Designing a minibinder against an anti-anti-sigma factor

How can a small protein cover nonpolar side chains that lie among charged ones? This site on an anti-anti-sigma factor from Pseudomonadota is mostly helical, mixing aromatic and aliphatic groups with glutamates, while its loops add arginine and aspartate. A binder must shed water from the greasy parts without stranding a charge.

Target sequence: MSDDGNVCFARQGGTWILRFQGDIRYTMAHAVDVFIDDMFAHGNPLRICADLNATTSIDSTGIGLIAKLSNGMRVVGREMPIVFSANADVVETLRNVCLDEVCTIVASAPEVVAENEIPATTPDERELARTIVSAHCMLCDLCENNRAEFSGVIEAFQREVDRT

Starting binder, 89 residues: MDEEEAFRRLMRFMYLIFPPEFVEELLEAFDDGNLEDLDFEEYPDDKKGSGRFFDFYVEVMIDKMTRFLRKYGDDGKKLLKKYLKKFKN

Co-folded model of the target and the binder:
Amino acid sequence: MSDDGNVCFARQGGTWILRFQGDIRYTMAHAVDVFIDDMFAHGNPLRICADLNATTSIDSTGIGLIAKLSNGMRVVGREMPIVFSANADVVETLRNVCLDEVCTIVASAPEVVAENEIPATTPDERELARTIVSAHCMLCDLCENNRAEFSGVIEAFQREVDRT
Amino acid sequence: MDEEEAFRRLMRFMYLIFPPEFVEELLEAFDDGNLEDLDFEEYPDDKKGSGRFFDFYVEVMIDKMTRFLRKYGDDGKKLLKKYLKKFKN
Repeated sequence: MSDDGNVCFARQGGTWILRFQGDIRYTMAHAVDVFIDDMFAHGNPLRICADLNATTSIDSTGIGLIAKLSNGMRVVGREMPIVFSANADVVETLRNVCLDEVCTIVASAPEVVAENEIPATTPDERELARTIVSAHCMLCDLCENNRAEFSGVIEAFQREVDRT
Repeated sequence: MDEEEAFRRLMRFMYLIFPPEFVEELLEAFDDGNLEDLDFEEYPDDKKGSGRFFDFYVEVMIDKMTRFLRKYGDDGKKLLKKYLKKFKN
């Protein structure tokens, strides 16, 4: 039995906190992807925290979206995100795909619990495929092992992106 | 890379892509050679994903497992069977 995934946000000054709850999978990825784009386009984040203390599991697409947060901060010349997780299995999963190279992972909790749900979206198949491809490209850029492991996912979903 | 490390990486990949209950079904199908018995339409995508996207992940996994078994032969099959015994019913 899987928990439904949910993502909430909070803003405290220039600090944005995203809280990932439950089973974070590709099926909800488009809403997160759109939210991240909007945050960088309009929110001017000075710091980003990703709170994974309520995360029971996270798939490769979800981790790729956290890598997207880090890439966005790098592009604007700001410090990498802090990822909060006291769950050893979640932390090991993140380290196995090299997320610790672009995020600071700490075994604590942020003082603010994010409770505002991100807006829902209703993507078509091509839109969701683009999100999945983009997230896996972020993973592939983290380390060479990821490139070997995830290039097949990019290949498969790129066919849907390119569907005529 | 030896077959045990390759198998550990393959298992990590499976759990990054699929719910744990589906991983067991996939492994049994590979062990039996009965990939057509997989019923992808019974895995819910009522979490608002497309069932077709689940099929794309399955395509990737079939390719990875097929390459693993081709490369490591009987040693790879032994690892698969050993791992499946841990799900003993």

Every structure and outcome here is computed, and nothing rests on a binding measurement. All mutations are in the binder. Each trial is compared with the parent sequence, meaning the best design up to that point.

1. What does p.Phe18Tyr + p.Phe53Arg do to the starting binder? Predicted binding is weaker. Binder Phe53, in helix 3, nestles among target Tyr26, Glu125, Leu128, Ala129, Ile132, Phe157 and Glu160. Arginine keeps only Glu125, Leu128 and Phe157, and forms no salt bridge despite the nearby acids. Loop residue 18 just grazes target Arg25 either way, so the lost nonpolar cover at 53 is the likelier cause.

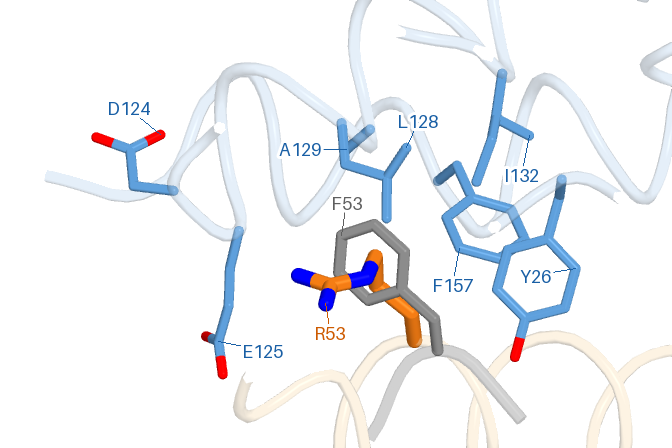
The p.Phe53Arg mutation near target Tyr26, Glu125, Leu128 and Phe157, with the old side chain gray, the new one orange and target residues blue. Here and below, any dashes link polar atoms that lie close in one sampled model; some don't hold up in repeat predictions, and the text doesn't count them.

2. How does p.Phe13Tyr + p.Pro19Trp + p.Lys47Thr + p.Glu59Tyr fare? The predicted effect is strongly negative, and the binder cannot be placed reliably. In the parent sequence, Phe13 in helix 1 meets target Phe150 and Val153, loop residue Pro19 rests against target Arg25, and Glu59 in helix 3 pairs with target Arg159. Binder Lys47 is peripheral. A hydroxyl at 13 may suit its greasy neighbours poorly, but no single mutation can be blamed.

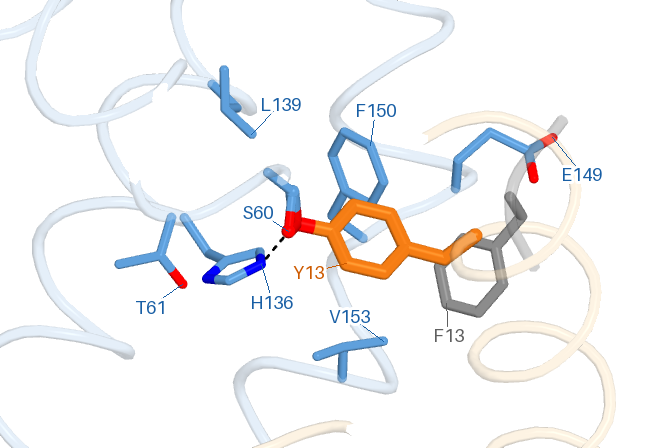
The p.Phe13Tyr mutation near target Glu149, Phe150 and Val153.

3. What follows from p.Phe13Ala + p.Phe53Tyr? Predicted binding is much weaker, with no dependable model of the complex. Alanine removes the ring that meets target Phe150 and Val153, while tyrosine brings a hydroxyl toward the patch around target Leu128 and Ala129. Lost surface and a buried polar group are both plausible costs.

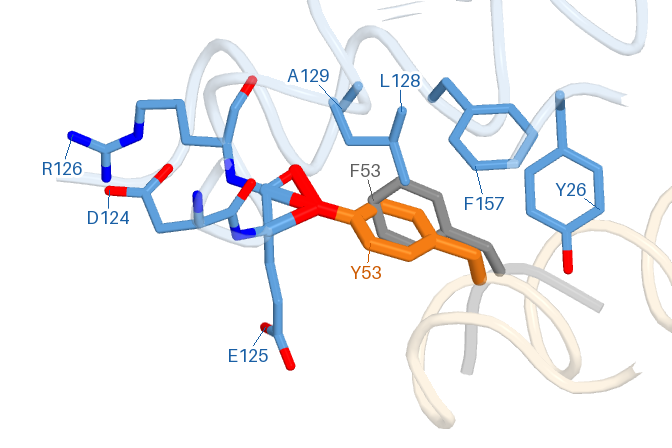
The p.Phe53Tyr mutation near target Tyr26, Leu128, Ala129 and Phe157.

4. What is the effect of p.Arg12Tyr + p.Phe18Lys + p.Phe56His + p.Tyr57Met? It is predicted to be strongly negative, leaving the binder's position uncertain. In the parent sequence, Arg12 in helix 1 lies against target Asn96. On helix 3, Phe56 covers target Phe157 and Glu160, and Tyr57 meets target Tyr26, Val153 and Phe157 while hydrogen bonding to Thr61. Altering both neighbours of target Phe157 may disrupt that cluster, though the other mutations could contribute.

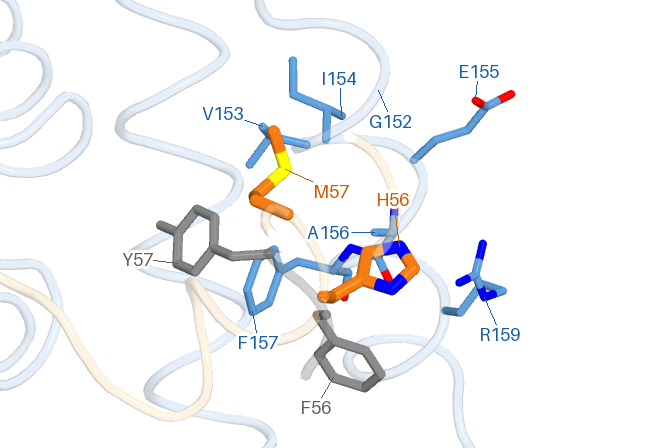
The p.Tyr57Met and p.Phe56His mutations laid onto the parent's pose, near target Val153, Ala156 and Phe157.

5. How does the binder respond to p.Phe18Tyr + p.Phe53Met + p.Phe54Trp + p.Glu59Arg? Predicted binding is far weaker. Binder Met53 retains much of the old footprint but misses target Tyr26 and Ile132, and Arg59 gives up the salt bridge to target Arg159. Binder Tyr18 and Trp54 only brush the target, like their predecessors. A flexible chain may fill the space at 53 less well than a ring, although these contacts do not fully explain so large a drop.

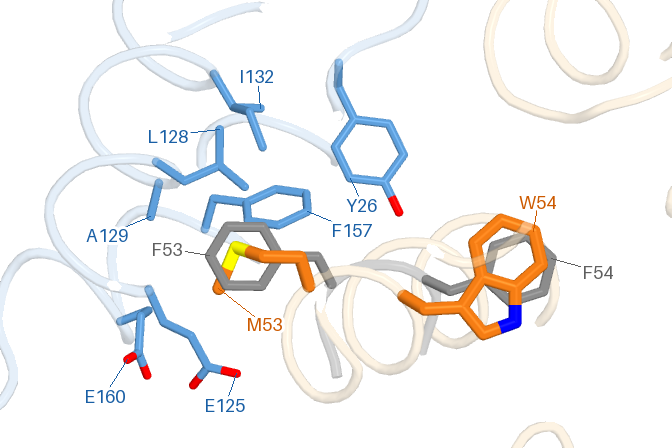
The p.Phe53Met and p.Phe54Trp mutations near target Tyr26, Leu128, Ile132 and Phe157.

6. What comes of p.Phe18Leu + p.Lys47Arg, both in loops? Predicted binding is essentially unchanged, and the parent sequence stays. Binder Arg47 gains a salt bridge to target Asp4, while Leu18 remains marginal. Elsewhere, the salt bridge from binder Lys64 to target Glu149 disappears, as do hydrogen bonds to target Arg25 and Glu125. The gains and losses may simply cancel.

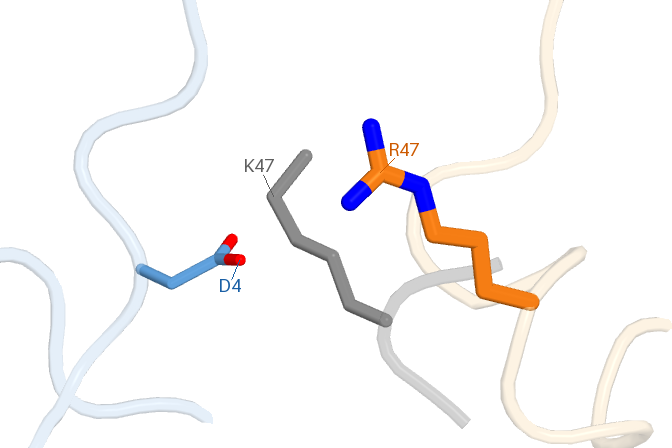
The p.Lys47Arg mutation beside target Asp4, with the old binder laid onto the new pose.

7. Where does p.Leu16Pro + p.Ser50Pro + p.Tyr57Phe + p.Lys64Glu lead? The predicted effect is strongly negative, and no trustworthy arrangement emerges. Binder Leu16, in helix 1, normally touches target Phe150 and shares a backbone hydrogen bond with target Ser60. Proline lacks an amide hydrogen and could distort the helices at both 16 and 50. Binder Glu64 would also face a like charge in target Glu149. Amid all this, the effect of binder Phe57 cannot be read.

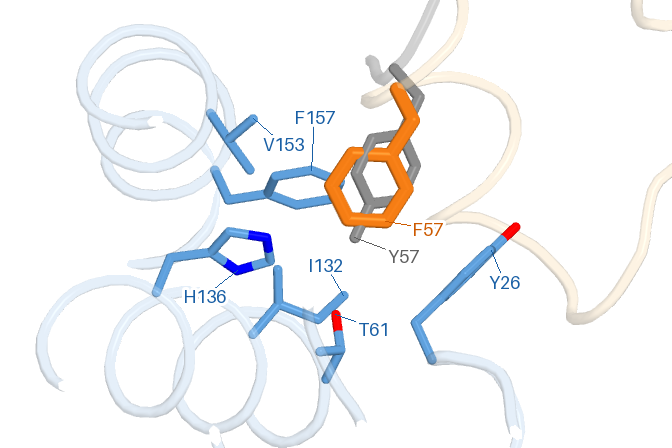
The p.Tyr57Phe mutation laid onto the parent's pose, near target Tyr26, Thr61, Ile132 and Phe157.

8. What happens with p.Pro19Leu + p.Tyr57Gln? Predicted binding becomes much weaker. Binder Leu19 loses touch with target Arg25. Binder Gln57 only skims target Tyr26, abandoning Val153, Phe157 and the hydrogen bond to Thr61. A polar amide is probably a poor filler for this nonpolar space, though removing proline may also loosen the binder's loop.

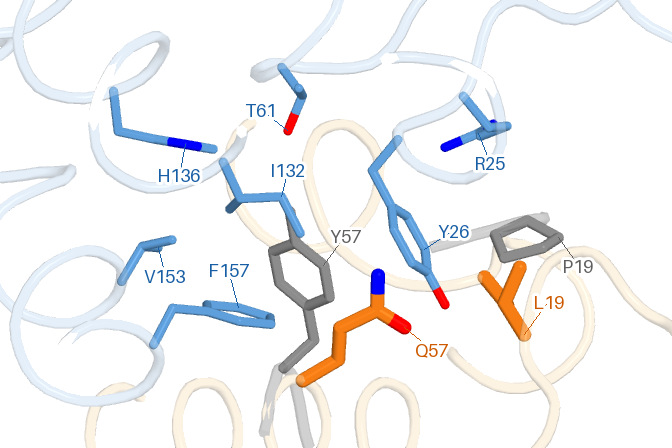
The p.Tyr57Gln and p.Pro19Leu mutations near target Arg25, Tyr26, Val153 and Phe157.

9. What does p.Phe56Ala + p.Val60Ala do? The predicted effect is negative. Both side chains on helix 3 shrink to methyl groups. Binder Ala56 touches target Ala156 and Phe157 but no longer Glu160, while Ala60 keeps target Val153 and loses Gly152. Small target residues such as glycine and alanine leave room that the binder probably needs some bulk to fill.

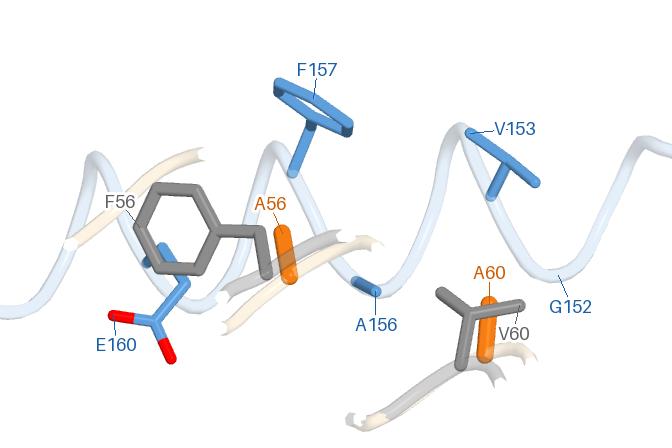
The p.Phe56Ala and p.Val60Ala mutations near target Gly152, Val153, Ala156 and Phe157.

10. How does p.Phe56Met + p.Tyr57Phe compare? Predicted binding is stronger, and this becomes the parent sequence. Binder Met56 lies against target Ala156 and Phe157. Binder Phe57 gives up the hydrogen bond to target Thr61 but adds Ile132 to its contacts with Tyr26, Val153 and Phe157. Better nonpolar fit seems to outweigh both that bond and the lost salt bridge between binder Glu59 and target Arg159. The credit belongs to the pair, and the result suggests that Phe57 was not the problem in trial 7.

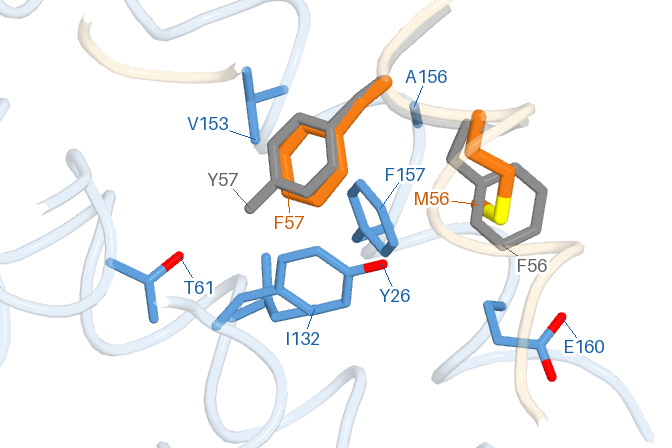
The p.Tyr57Phe and p.Phe56Met mutations near target Tyr26, Ile132, Ala156 and Phe157.

11. What does p.Asp45Glu + p.Ser50Gly bring? The predicted effect is neutral, so neither mutation is kept. The longer loop side chain, binder Glu45, reaches target Arg25 for a salt bridge but also approaches the like charge of target Asp23. Binder Gly50 makes a backbone hydrogen bond to target Tyr26, which serine only brushed. Repulsion and glycine's flexibility may offset these gains.

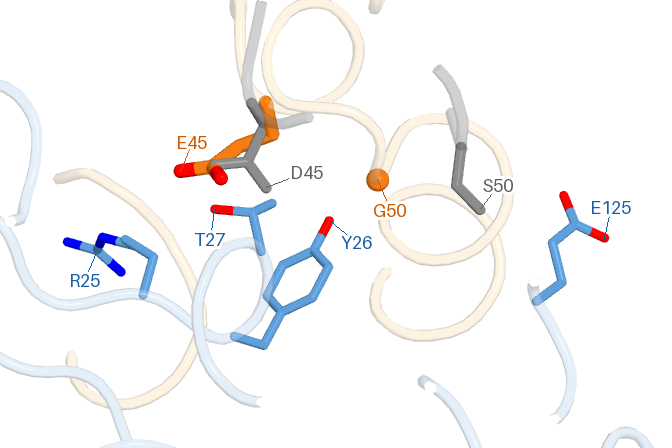
The p.Asp45Glu and p.Ser50Gly mutations near target Arg25, Tyr26 and Thr27.

12. What results from p.Ile17Leu + p.Asp31Tyr + p.Phe57Leu + p.Arg70Glu? Predicted binding stays about level, and the parent sequence is retained. Binder Leu17, in helix 1, preserves the backbone hydrogen bond to target Arg25, while positions 31 and 70 make no lasting contact. Binder Leu57 holds target Tyr26 and Phe157 but loses Ile132 and Val153. Nonpolar character at 57 thus appears to matter more than aromaticity.

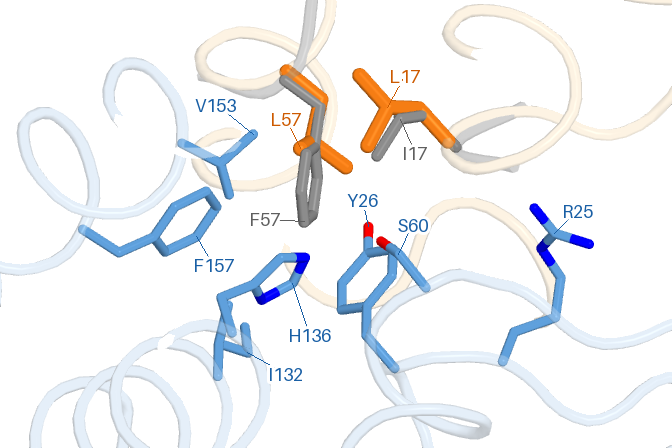
The p.Phe57Leu and p.Ile17Leu mutations near target Arg25, Tyr26, Ile132 and Phe157.

13. How does p.Arg9His + p.Phe54Trp + p.Met56Leu + p.Val60Tyr turn out? Predicted binding is weaker, and the binder sits differently. Its residue 9 trades a hydrogen bond with target Asn145 for contacts with Pro123, Glu125 and Leu128. Binder Trp54 now covers target Val153 and Phe157, while Leu56 and Tyr60 move over toward target Arg25. Tyrosine may be too bulky for valine's place beside target Gly152, but the rearrangement obscures individual effects.

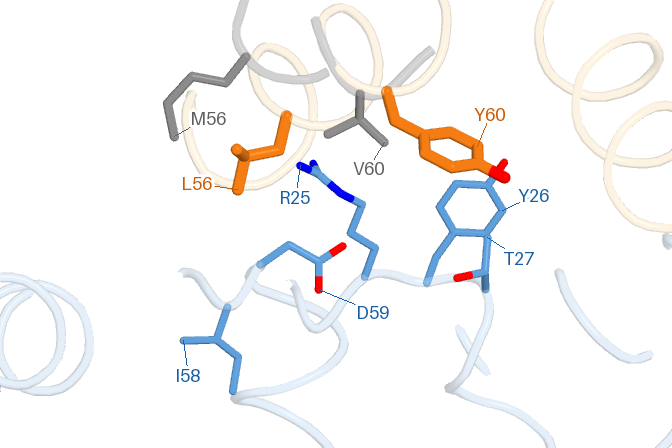
The p.Val60Tyr and p.Met56Leu mutations near target Arg25, Tyr26, Thr27 and Asp59, with the old binder laid onto the new pose.

14. What about p.Phe13Leu + p.Phe57Pro? The predicted effect is strongly negative, with no credible placement of the binder. Leucine offers less surface than the ring that lay against target Glu149, Phe150 and Val153. Proline removes the ring at 57 and probably kinks helix 3. Since leucine at 57 was tolerated, backbone damage or the change at 13 is a likelier cause than loss of that ring.

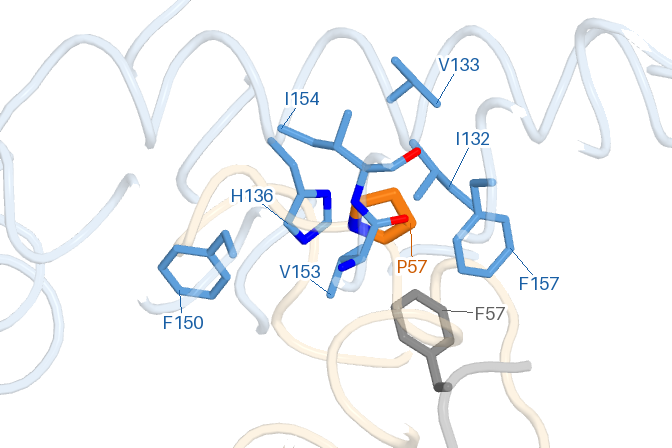
The p.Phe57Pro mutation laid onto the parent's pose, near target Ile132, Val153 and Phe157.

15. What does p.Ile17Leu + p.Glu42Asp + p.Gly49Leu + p.Ser50Tyr change? Predicted binding is stronger, and all four mutations enter the parent sequence. Early in helix 3, Leu49 meets target Glu125 and Leu128, where glycine made no lasting contact. Binder Tyr50 lies across target Tyr26, Thr27 and Leu128, with hydrogen bonds involving backbone atoms to Tyr26 and Thr27. Binder Phe54 also gains a backbone hydrogen bond to target Tyr26, while Lys64 releases target Glu149. Binder Leu17 keeps the existing bond to target Arg25 and Asp42 stays clear of the interface, so the added surface at 49 and 50 probably explains the gain.

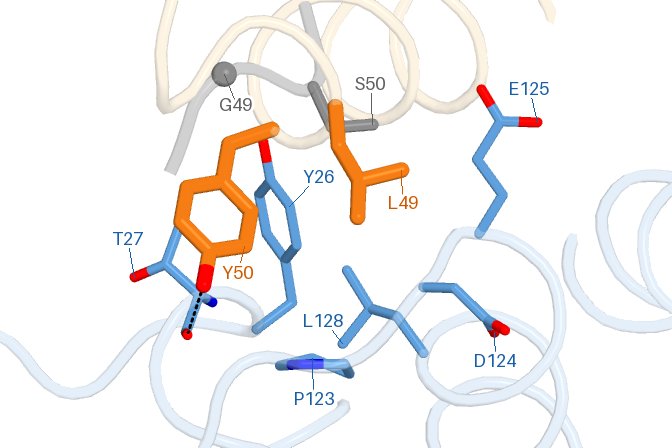
The p.Ser50Tyr and p.Gly49Leu mutations near target Tyr26, Thr27, Glu125 and Leu128.

16. What is the outcome of p.Arg9Ser + p.Arg12Leu + p.Leu16Gln + p.Leu17Tyr, all in helix 1? Predicted binding is far weaker, and the binder shifts. Binder Ser9 bonds to target Asn96 instead of Asn145, and Leu12 still touches Asn96. Binder Gln16 loses target Val97 and Phe150, while Tyr17 exchanges the bond to target Arg25 for bonds to Ser60 and Thr61. Binder Leu49 also slips off target Leu128. The new polar contacts apparently cannot repay the lost nonpolar ones.

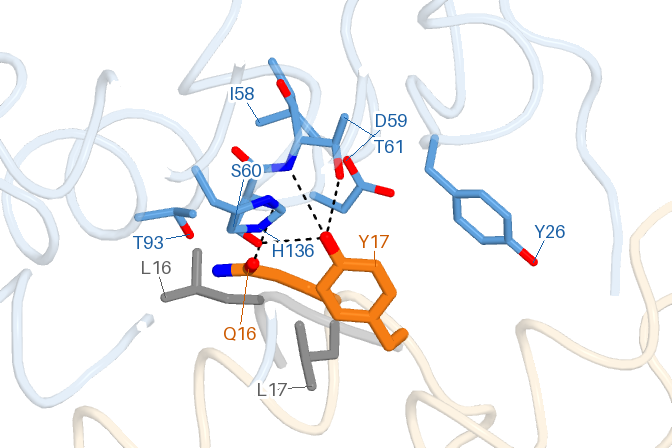
The p.Leu17Tyr and p.Leu16Gln mutations near target Tyr26, Asp59, Ser60 and Thr61.

The best design overall is that of trial 15, which also carries the mutations of trial 10. Its interface is modelled with confidence, and its predicted binding is stronger than the starting binder's.

Final binder: MDEEEAFRRLMRFMYLLFPPEFVEELLEAFDDGNLEDLDFEDYPDDKKLYGRFFDMFVEVMIDKMTRFLRKYGDDGKKLLKKYLKKFKN

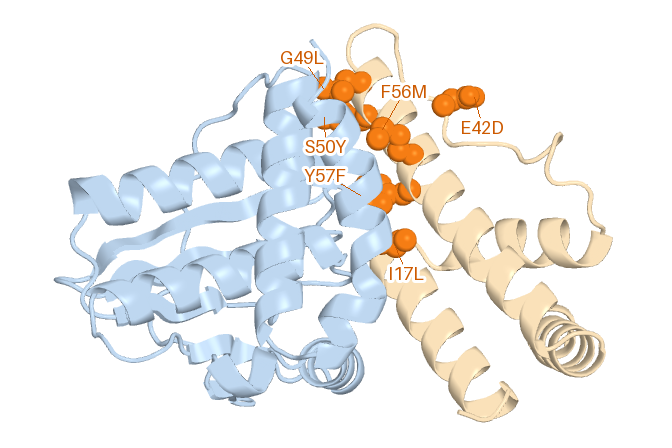
The whole final complex, with the target pale blue, the binder pale orange and side chains that differ from the start as orange spheres.

What does this target want from a binder? The predictions favor a continuous nonpolar face on helix 3. Binder Phe53 spans target Tyr26, Leu128, Ala129, Ile132 and Phe157, and beside it position 57 suits phenylalanine or leucine. Binder Met56 and Val60 supply moderate bulk along the target helix from Gly152 to Phe157, while Leu49 and Tyr50 extend the face toward target Leu128 and Thr27. On helix 1, the predictions favor Phe13 and Leu16 against target Phe150, with backbone hydrogen bonds from positions 16 and 17 to target Ser60 and Arg25. Every variant replacing Phe13 or Phe53 fared worse, although always alongside other mutations.

The predictions argue against prolines within the contact helices, polar or charged replacements in the nonpolar core, and shrinking 56 and 60 together to alanine. Added salt bridges at the rim bring no net predicted gain, whereas both improvements extend or refit nonpolar contact while giving one up.